The binder, a nanobody, covers a largely helical surface of a HalOD1 output domain-containing protein from an unclassified Haladaptatus. Small hydrophobic side chains line the middle of this surface, with loops, lysines and acidic residues around its edge.

Target sequence: MHNSPPGQKGTPTRITPEEASSVVSAVVAAVTKDNGTKPETTLYEAIDPDALEDLYEHGRQKVTFEYADHKVTIHPDKTVVASKLST

Starting nanobody: QVQLVESGGGLVQPGGSLRLSCAASGSIFNLVETGWYRQAPGEQRESVASMLGYSSTDYADSVKGRFTISRDNAKNTVALQMNSLKPEDTAVYYCHAWYVLRRGDEDYWGQGTQVTVSS

Backbone model:
């Protein structure tokens, strides 16, 4: 349902691989949706976007990192989950 | 490097409909968000409708239920279906796209298309 509020406390935001053009764009989209607005920091300040794309070209790893006050997990199926870090 | 070209604007009576389309050059790789903004004379540009990725849409309160954003990924086009148009919807409408780049972000804007709602 497209009416789900972004950034609900305790409810992570999920972007599936069918919903985005790339793993990198899915990461940024998931964080933006969870945050409610475009993050002030760019992804490359947290992790190399080219390296992420290269990793998932042939790999099925689970990667977790922090970006824009969010915990970001990329699952082996390229589903991206973002949740706000606790203050 | 990405060019956005809007079409479908024009003059329409109140209660009428228009469909705006925006064709983008290049691929959708690393596309984060597409959307439509509008600017009336003497006003600031405001967001009308946006789509994060391919499915997560958001609308200005003033257009909810009347406007629908959609996209065709194969043609890299985004559309805005505008129904039940009001004189208050009169503005220049701009297509917008946000991409993630290696060293930051890139925001692209079209030249705009005029929509006039008048008797």
């Amino acid at each position: 349902m497209h009416n789900s509020p972004p950034g609900q406390k305790g409810t992570p935001t999920r972007i599936t691989p069918e919903e985005a053009s790339s793993v990198v764009s899915a990461v940024v989209a998931a964080v933006t949706k969870d945050n409610g607005t475009k993050p002030e920091t760019t992804l490359y300040e947290a992790i190399d976007p080219d390296a992420l794309e290269d990793l998932y070209e042939h790999g099925r790893q689970k990667v977790t990192f922090e970006y824009a006050d969010h915990k970001v997990t990329i699952h082996p199926d390229k589903t991206v989950v973002a949740s706000k870090l606790s203050t | 490097q990405v060019q956005l070209v809007e079409s479908g604007g024009g003059l329409v009576q109140p209660g009428g409909s228009l469909r705006l389309s925006c064709a983008a050059s290049g691929s959708i790789f690393n596309l984060v968000e597409t959307g439509w903004y509008r600017q009336a004379p003497g006003e600031q540009r405001e967001s009308v409708a946006s789509m994060l990725g391919y499915s997560s849409t958001d609308y200005a309160d003033s257009v909810k239920g009347r406007f629908t954003i959609s996209r065709d990924n194969a043609k890299n086009t985004v559309a805005l279906q505008m129904n039940s148009l009001k004189p208050e919807d009169t503005a220049v409408y701009y297509c917008h796209a946000w991409y993630v780049l290696r060293r930051g972000d890139e925001d692209y804007w079209g030249q705009g298309t005029q929509v006039t709602v008048s008797s």

Residues are numbered sequentially along each chain, not by an antibody scheme. All structures and effects come from comparing computed complexes, not from measurement. Each candidate is made from the baseline, the best design so far, and judged against it.

## Candidate 1: V32I

Relative to the baseline, V32I is predicted to strongly disfavor complex formation. In CDR1, V32 rests against target S25, V28 and A29. Isoleucine adds only a methylene group, yet the variant cannot be placed reliably on the target, so no contacts are available to explain the loss.

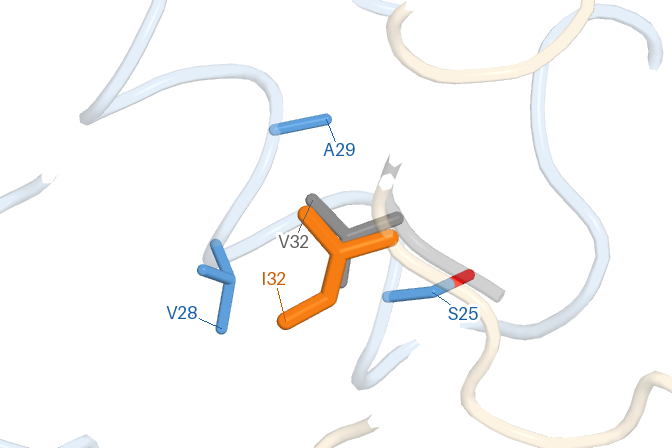
V32I beside target S25, V28 and A29, with the old side chain gray, the new one orange and target residues blue. Each close-up shows one of several predicted models, with close polar atoms joined by dashes; the text follows the consensus of the predictions, so the two can differ.

## Candidate 2: Y54E+R102G

Predicted affinity falls with Y54E+R102G. In CDR2, E54 keeps the tyrosine's backbone hydrogen bond with target E19 but loses target E18 and S21. In CDR3, glycine removes the salt bridge from R102 to target D50. Both substitutions make the binder more negative near acidic residues, and either could be responsible.

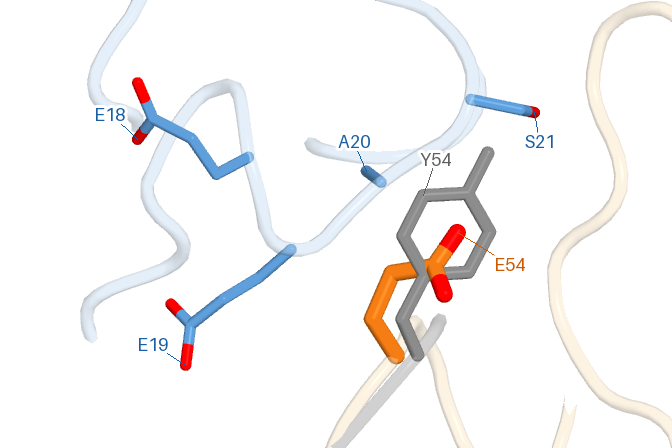
Y54E beside target E18, E19, A20 and S21.

## Candidate 3: L52D+W98E

The L52D+W98E variant's modelled grip is far looser than before. L52 in CDR2 lies against target A29, T32 and K33, while W98 in CDR3 covers target V28, T32 and K38. No dependable binding arrangement emerges. Despite the nearby lysines, carboxylates are probably poor replacements for this hydrophobic cover.

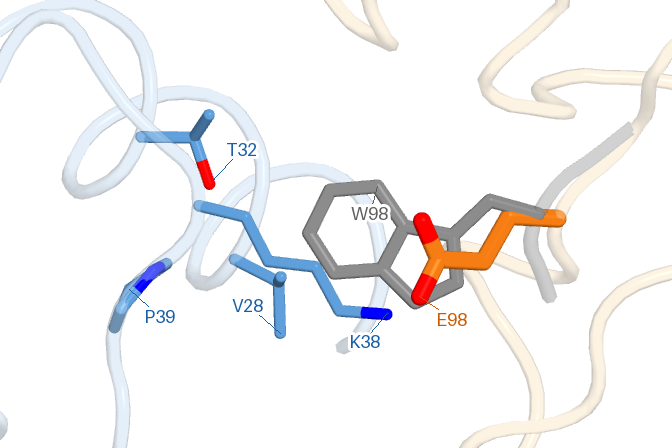
W98E laid onto the earlier pose, with target V28, T32, K38 and P39.

## Candidate 4: L31M

The L31M variant is expected to bind less tightly than the baseline. In CDR1, the backbone of L31 hydrogen-bonds to target S21, whereas methionine only grazes target S21 and S25. Binder I28, F29 and S56 also lose packing, suggesting that the leucine helps seat the surrounding loops.

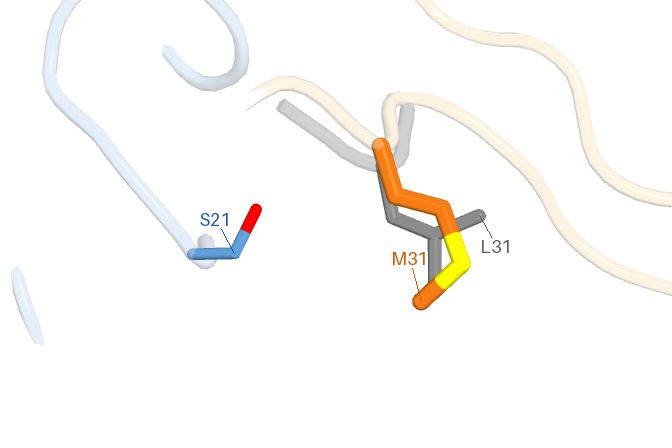
L31M beside target S21.

## Candidate 5: D107W

In the prediction, D107W seems to disfavor complex formation. D107 in CDR3 forms a salt bridge with target K38. Tryptophan can lie against that lysine but cannot balance its charge, which may explain the decline. Binder L52 also loses contact with target A29.

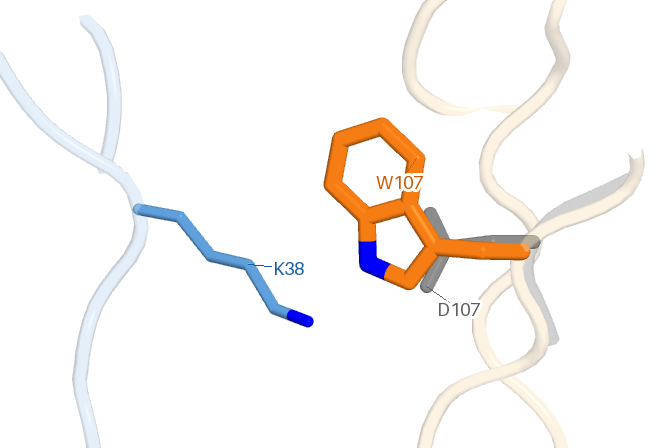
D107W beside target K38.

## Candidate 6: F29Y+G53S

Computed affinity drops for F29Y+G53S. F29 in CDR1 sits against target S22 and E53, while tyrosine merely brushes target S21. In CDR2, S53 gains a hydrogen bond to the backbone of target E19, but binder I28 and S56 lose packing. The new bond apparently does not cover the combined losses.

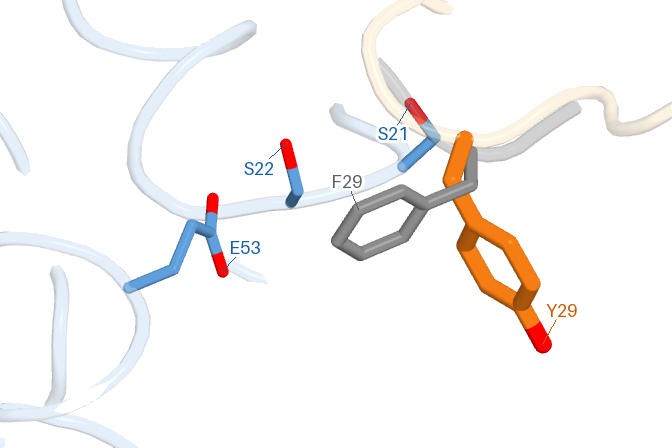
F29Y beside target S21, S22 and E53.

## Candidate 7: F29L+S56T

The predicted grip of F29L+S56T is about as tight as before. Leucine gives up the phenylalanine's packing and only skims target S21 and S22. In CDR2, T56 retains the serine's contact with target K33 and adds a hydrogen bond to it. Gain and loss may cancel, and the baseline stays.

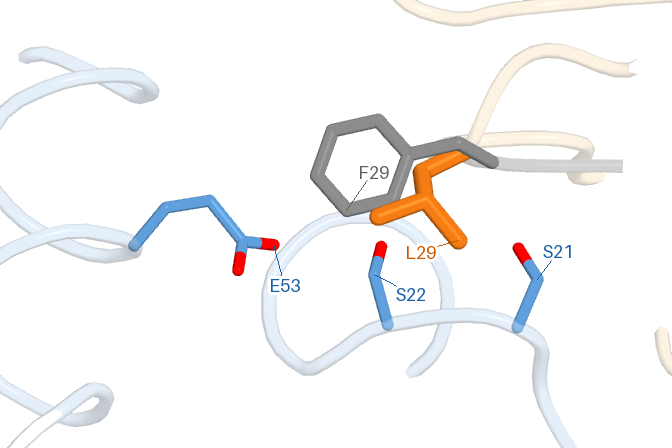
F29L beside target S21, S22 and E53.

## Candidate 8: L31Y

The L31Y complex is modelled as far weaker than the baseline. Y31 keeps the backbone hydrogen bond to target S21, but binder I28 loses both its bond and its packing there, and binder F29 parts from target S22. The bulky ring probably displaces its CDR1 neighbors.

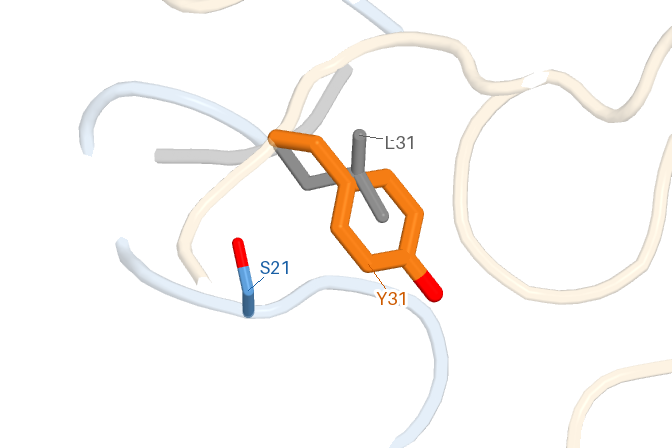
L31Y beside target S21.

## Candidate 9: N30R

Relative to the baseline, N30R is predicted to favor complex formation. N30 in CDR1 hydrogen-bonds to target S22 and, through its backbone, to target S21. Arginine keeps the backbone bond and reaches farther, lying along target V24 and P49, bonding to that proline's backbone and forming salt bridges with target D50 and E53.

A long side chain with a positive tip appears well suited to this hydrophobic stretch ending in acids. Binder R103 also gains packing against target Y44. N30R is carried forward.

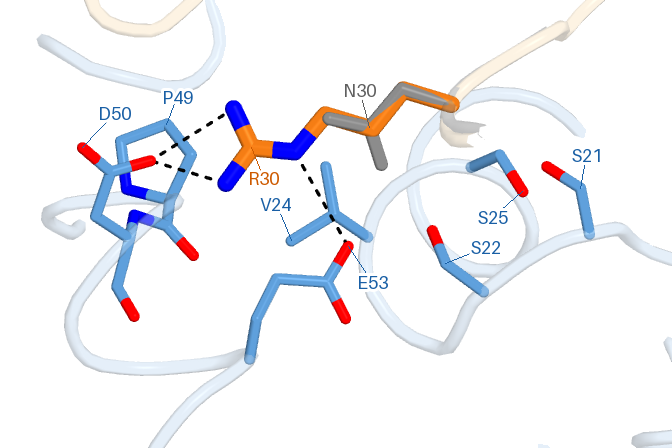
N30R among target S21, S22, V24, P49, D50 and E53.

## Candidate 10: F29H+Y54L

Predicted affinity rises with F29H+Y54L. Histidine keeps a ring against target E53 and adds a hydrogen bond that phenylalanine cannot make, though contact with target S22 goes. L54 preserves the backbone bond to target E19 and packing against target E19 and A20, while letting go of target S21.

Binder S55 and S56 lose their contacts with target E19 and K33, respectively. The new bond may outweigh these losses, but neither substitution is tested alone. Both join the baseline.

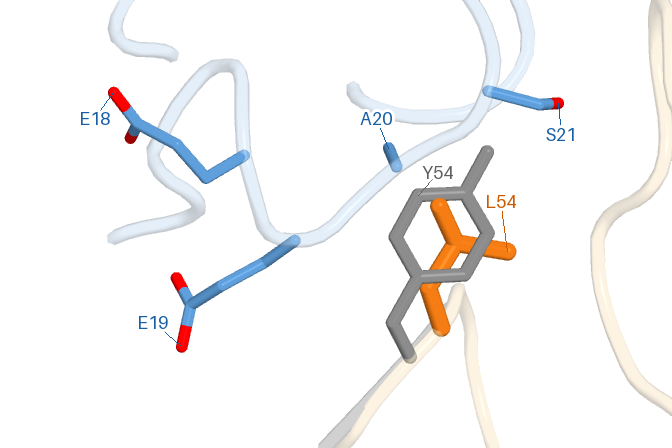
Y54L beside target E18, E19, A20 and S21.

## Candidate 11: R30W+D105M

The R30W+D105M variant's computed grip is neither clearly tighter nor looser. Tryptophan spreads over target V24, P49, D50 and E53 without the arginine's salt bridges. In CDR3, methionine trades the salt bridge from D105 to target K38 for contact with target V28. Binder I28 and L31 lose their bonds to target S21. Added packing may offset the lost polar contacts, and neither substitution is kept.

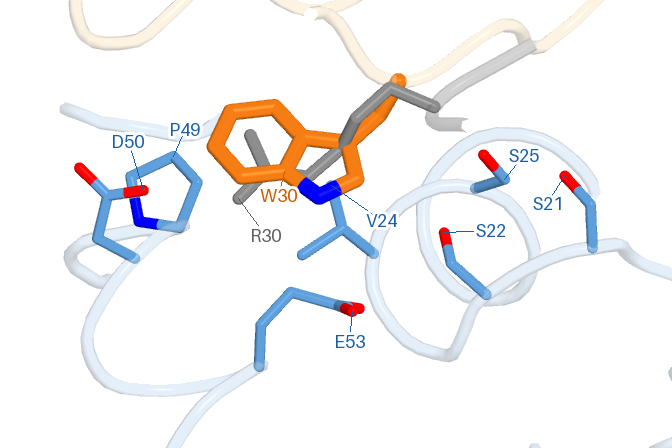
R30W among target S21, V24, P49, D50 and E53.

## Candidate 12: W98D+R102K

The W98D+R102K variant is expected to bind far less tightly than the baseline. Aspartate removes the ring covering target V28, T32 and K38, while lysine keeps the charge that R102 pairs with target D50. The variant's placement is too uncertain to read contacts from. The parallel with candidate 3 points to losing W98, although both cases include a second substitution.

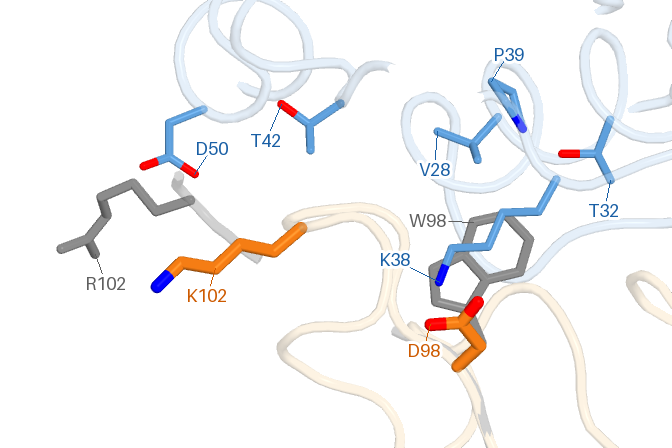
W98D+R102K laid onto the earlier pose, with target V28, T32, K38 and D50.

## Candidate 13: L54V

Compared with the baseline, L54V seems to disfavor the modelled complex. Valine keeps the leucine's contacts with target E19 and A20, but CDR1 contacts change. Binder H29 gains bonds to target S21 and S22, while binder L31 loses its bond to target S21 and binder V32 leaves target S25 and A29. The shorter, beta-branched side chain may alter how the nanobody sits.

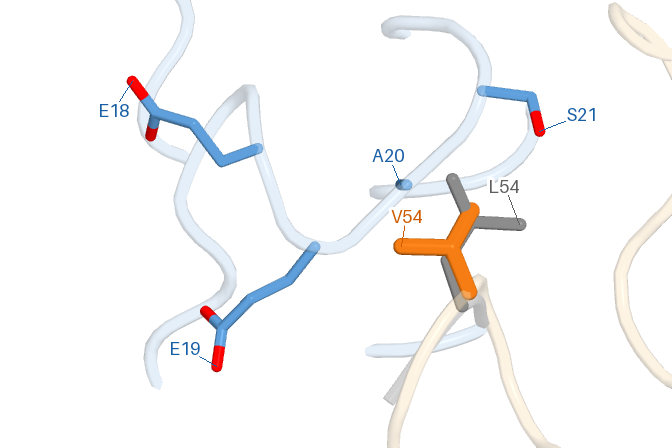
L54V beside target E18, E19, A20 and S21.

## Candidate 14: L31P

Computed affinity falls sharply with L31P. The backbone bond to target S21 persists, and binder R30, L54 and N73 gain contacts with that serine. However, binder I28 loses its hold on it, and binder R30 leaves target V24. Proline's constrained backbone probably distorts CDR1.

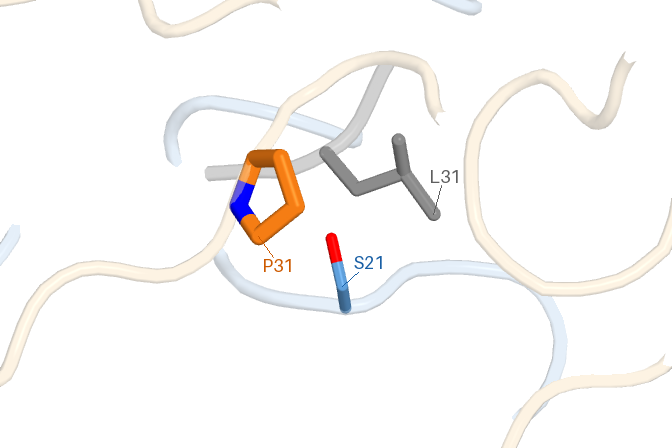
L31P beside target S21.

## Candidate 15: V32G+G104M

The predicted grip of V32G+G104M is much looser than before. Glycine removes the side chain that meets target S25, V28 and A29, while methionine adds bulk where G104 in CDR3 just reaches target T42. No trustworthy complex results. Lost packing and altered loop shape are both plausible causes.

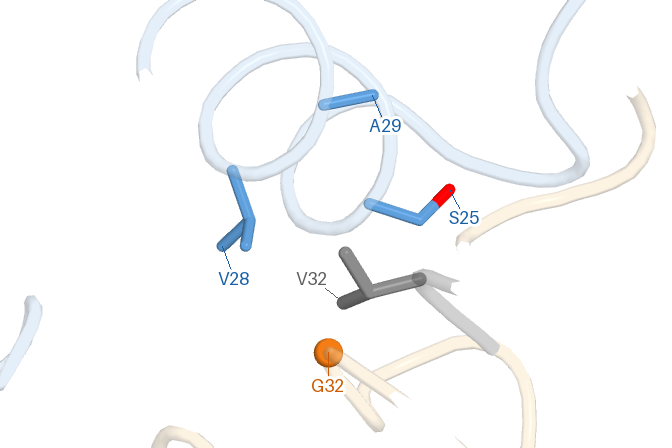
V32G beside target S25, V28 and A29.

## Candidate 16: V32I+D105E

The V32I+D105E variant is predicted to bind more tightly than the baseline. Like valine, I32 meets target S25, V28 and A29. The longer E105 gives up the salt bridge with target K38, settles against target V28 and T42, and hydrogen-bonds to the backbone of target L43. Binder L54, V100 and R102 gain packing, while binder R30 and L52 lose some.

V32I alone fares far worse in candidate 1, so its effect appears to depend on context, whether E105, the intervening substitutions or both. V32I and D105E are carried forward.

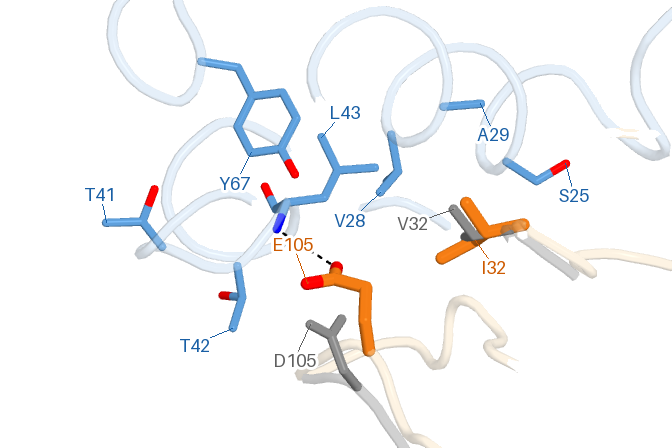
V32I+D105E with target S25, V28, A29, T42 and L43.

## Candidate 17: R30K+R102F

Relative to the baseline, R30K+R102F is predicted to strongly disfavor complex formation. Although still positive, K30 loses the salt bridges with target D50 and E53 and only brushes target S21, S22 and S25. F102 loses those with target D48 and D50 and makes little contact in return. Binder H29 also loses its bond to target E53. Disengaging from the acidic patch probably explains the drop, though each substitution's share is unknown.

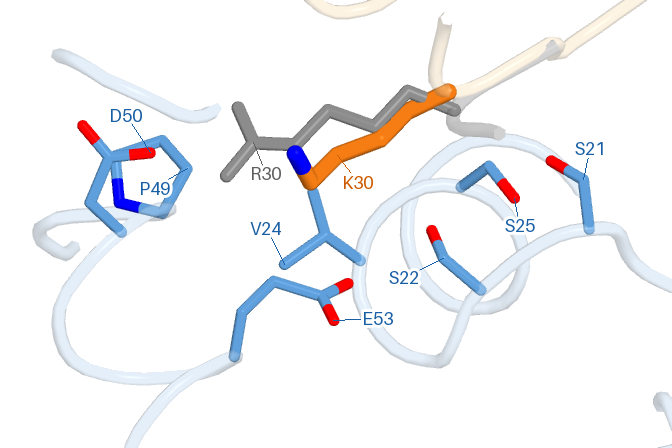
R30K among target S21, S22, V24, S25, D50 and E53.

## What this target wants

The best design carries F29H+N30R+V32I+Y54L+D105E. It has a confidently modelled interface and is predicted to bind far better than the starting nanobody.

Final sequence: QVQLVESGGGLVQPGGSLRLSCAASGSIHRLIETGWYRQAPGEQRESVASMLGLSSTDYADSVKGRFTISRDNAKNTVALQMNSLKPEDTAVYYCHAWYVLRRGEEDYWGQGTQVTVSS

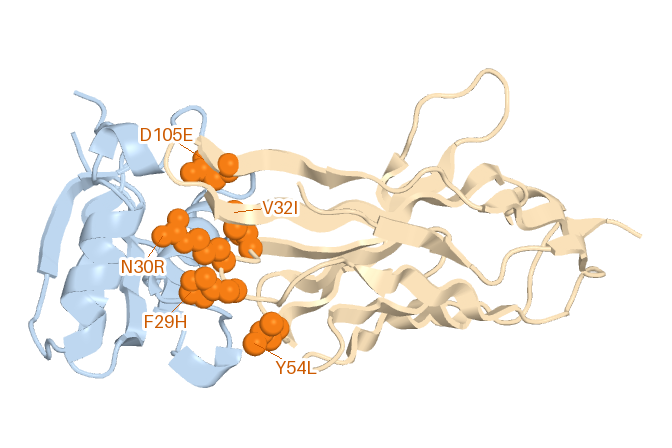
The final complex, with the target pale blue, the binder pale orange and side chains that differ from the start as orange spheres.

At the acidic patch of target D48, D50 and E53, the predictions favor arginines at binder positions 30 and 102, alongside a hydrogen-bonding H29. The evidence is clearest for R30, which helps as a single substitution, although tryptophan there holds level when paired with M105.

Along the target's helical face at V24, V28, A29 and T32, they favor hydrophobic cover from binder I32, L52, W98 and V100, with isoleucine tolerated only in a suitable context. Nearby, binder D107 pairs with target K38, and binder E105 reaches the backbone of target L43. The target's E19 to S21 stretch is held largely through backbone bonds from CDR1 and binder position 54, where leucine does better than valine.

The predictions argue against replacing binder L31 with methionine, tyrosine or proline, putting acids in place of the hydrophobic cover, exchanging binder D107 for tryptophan, or giving up both arginines at the acidic patch.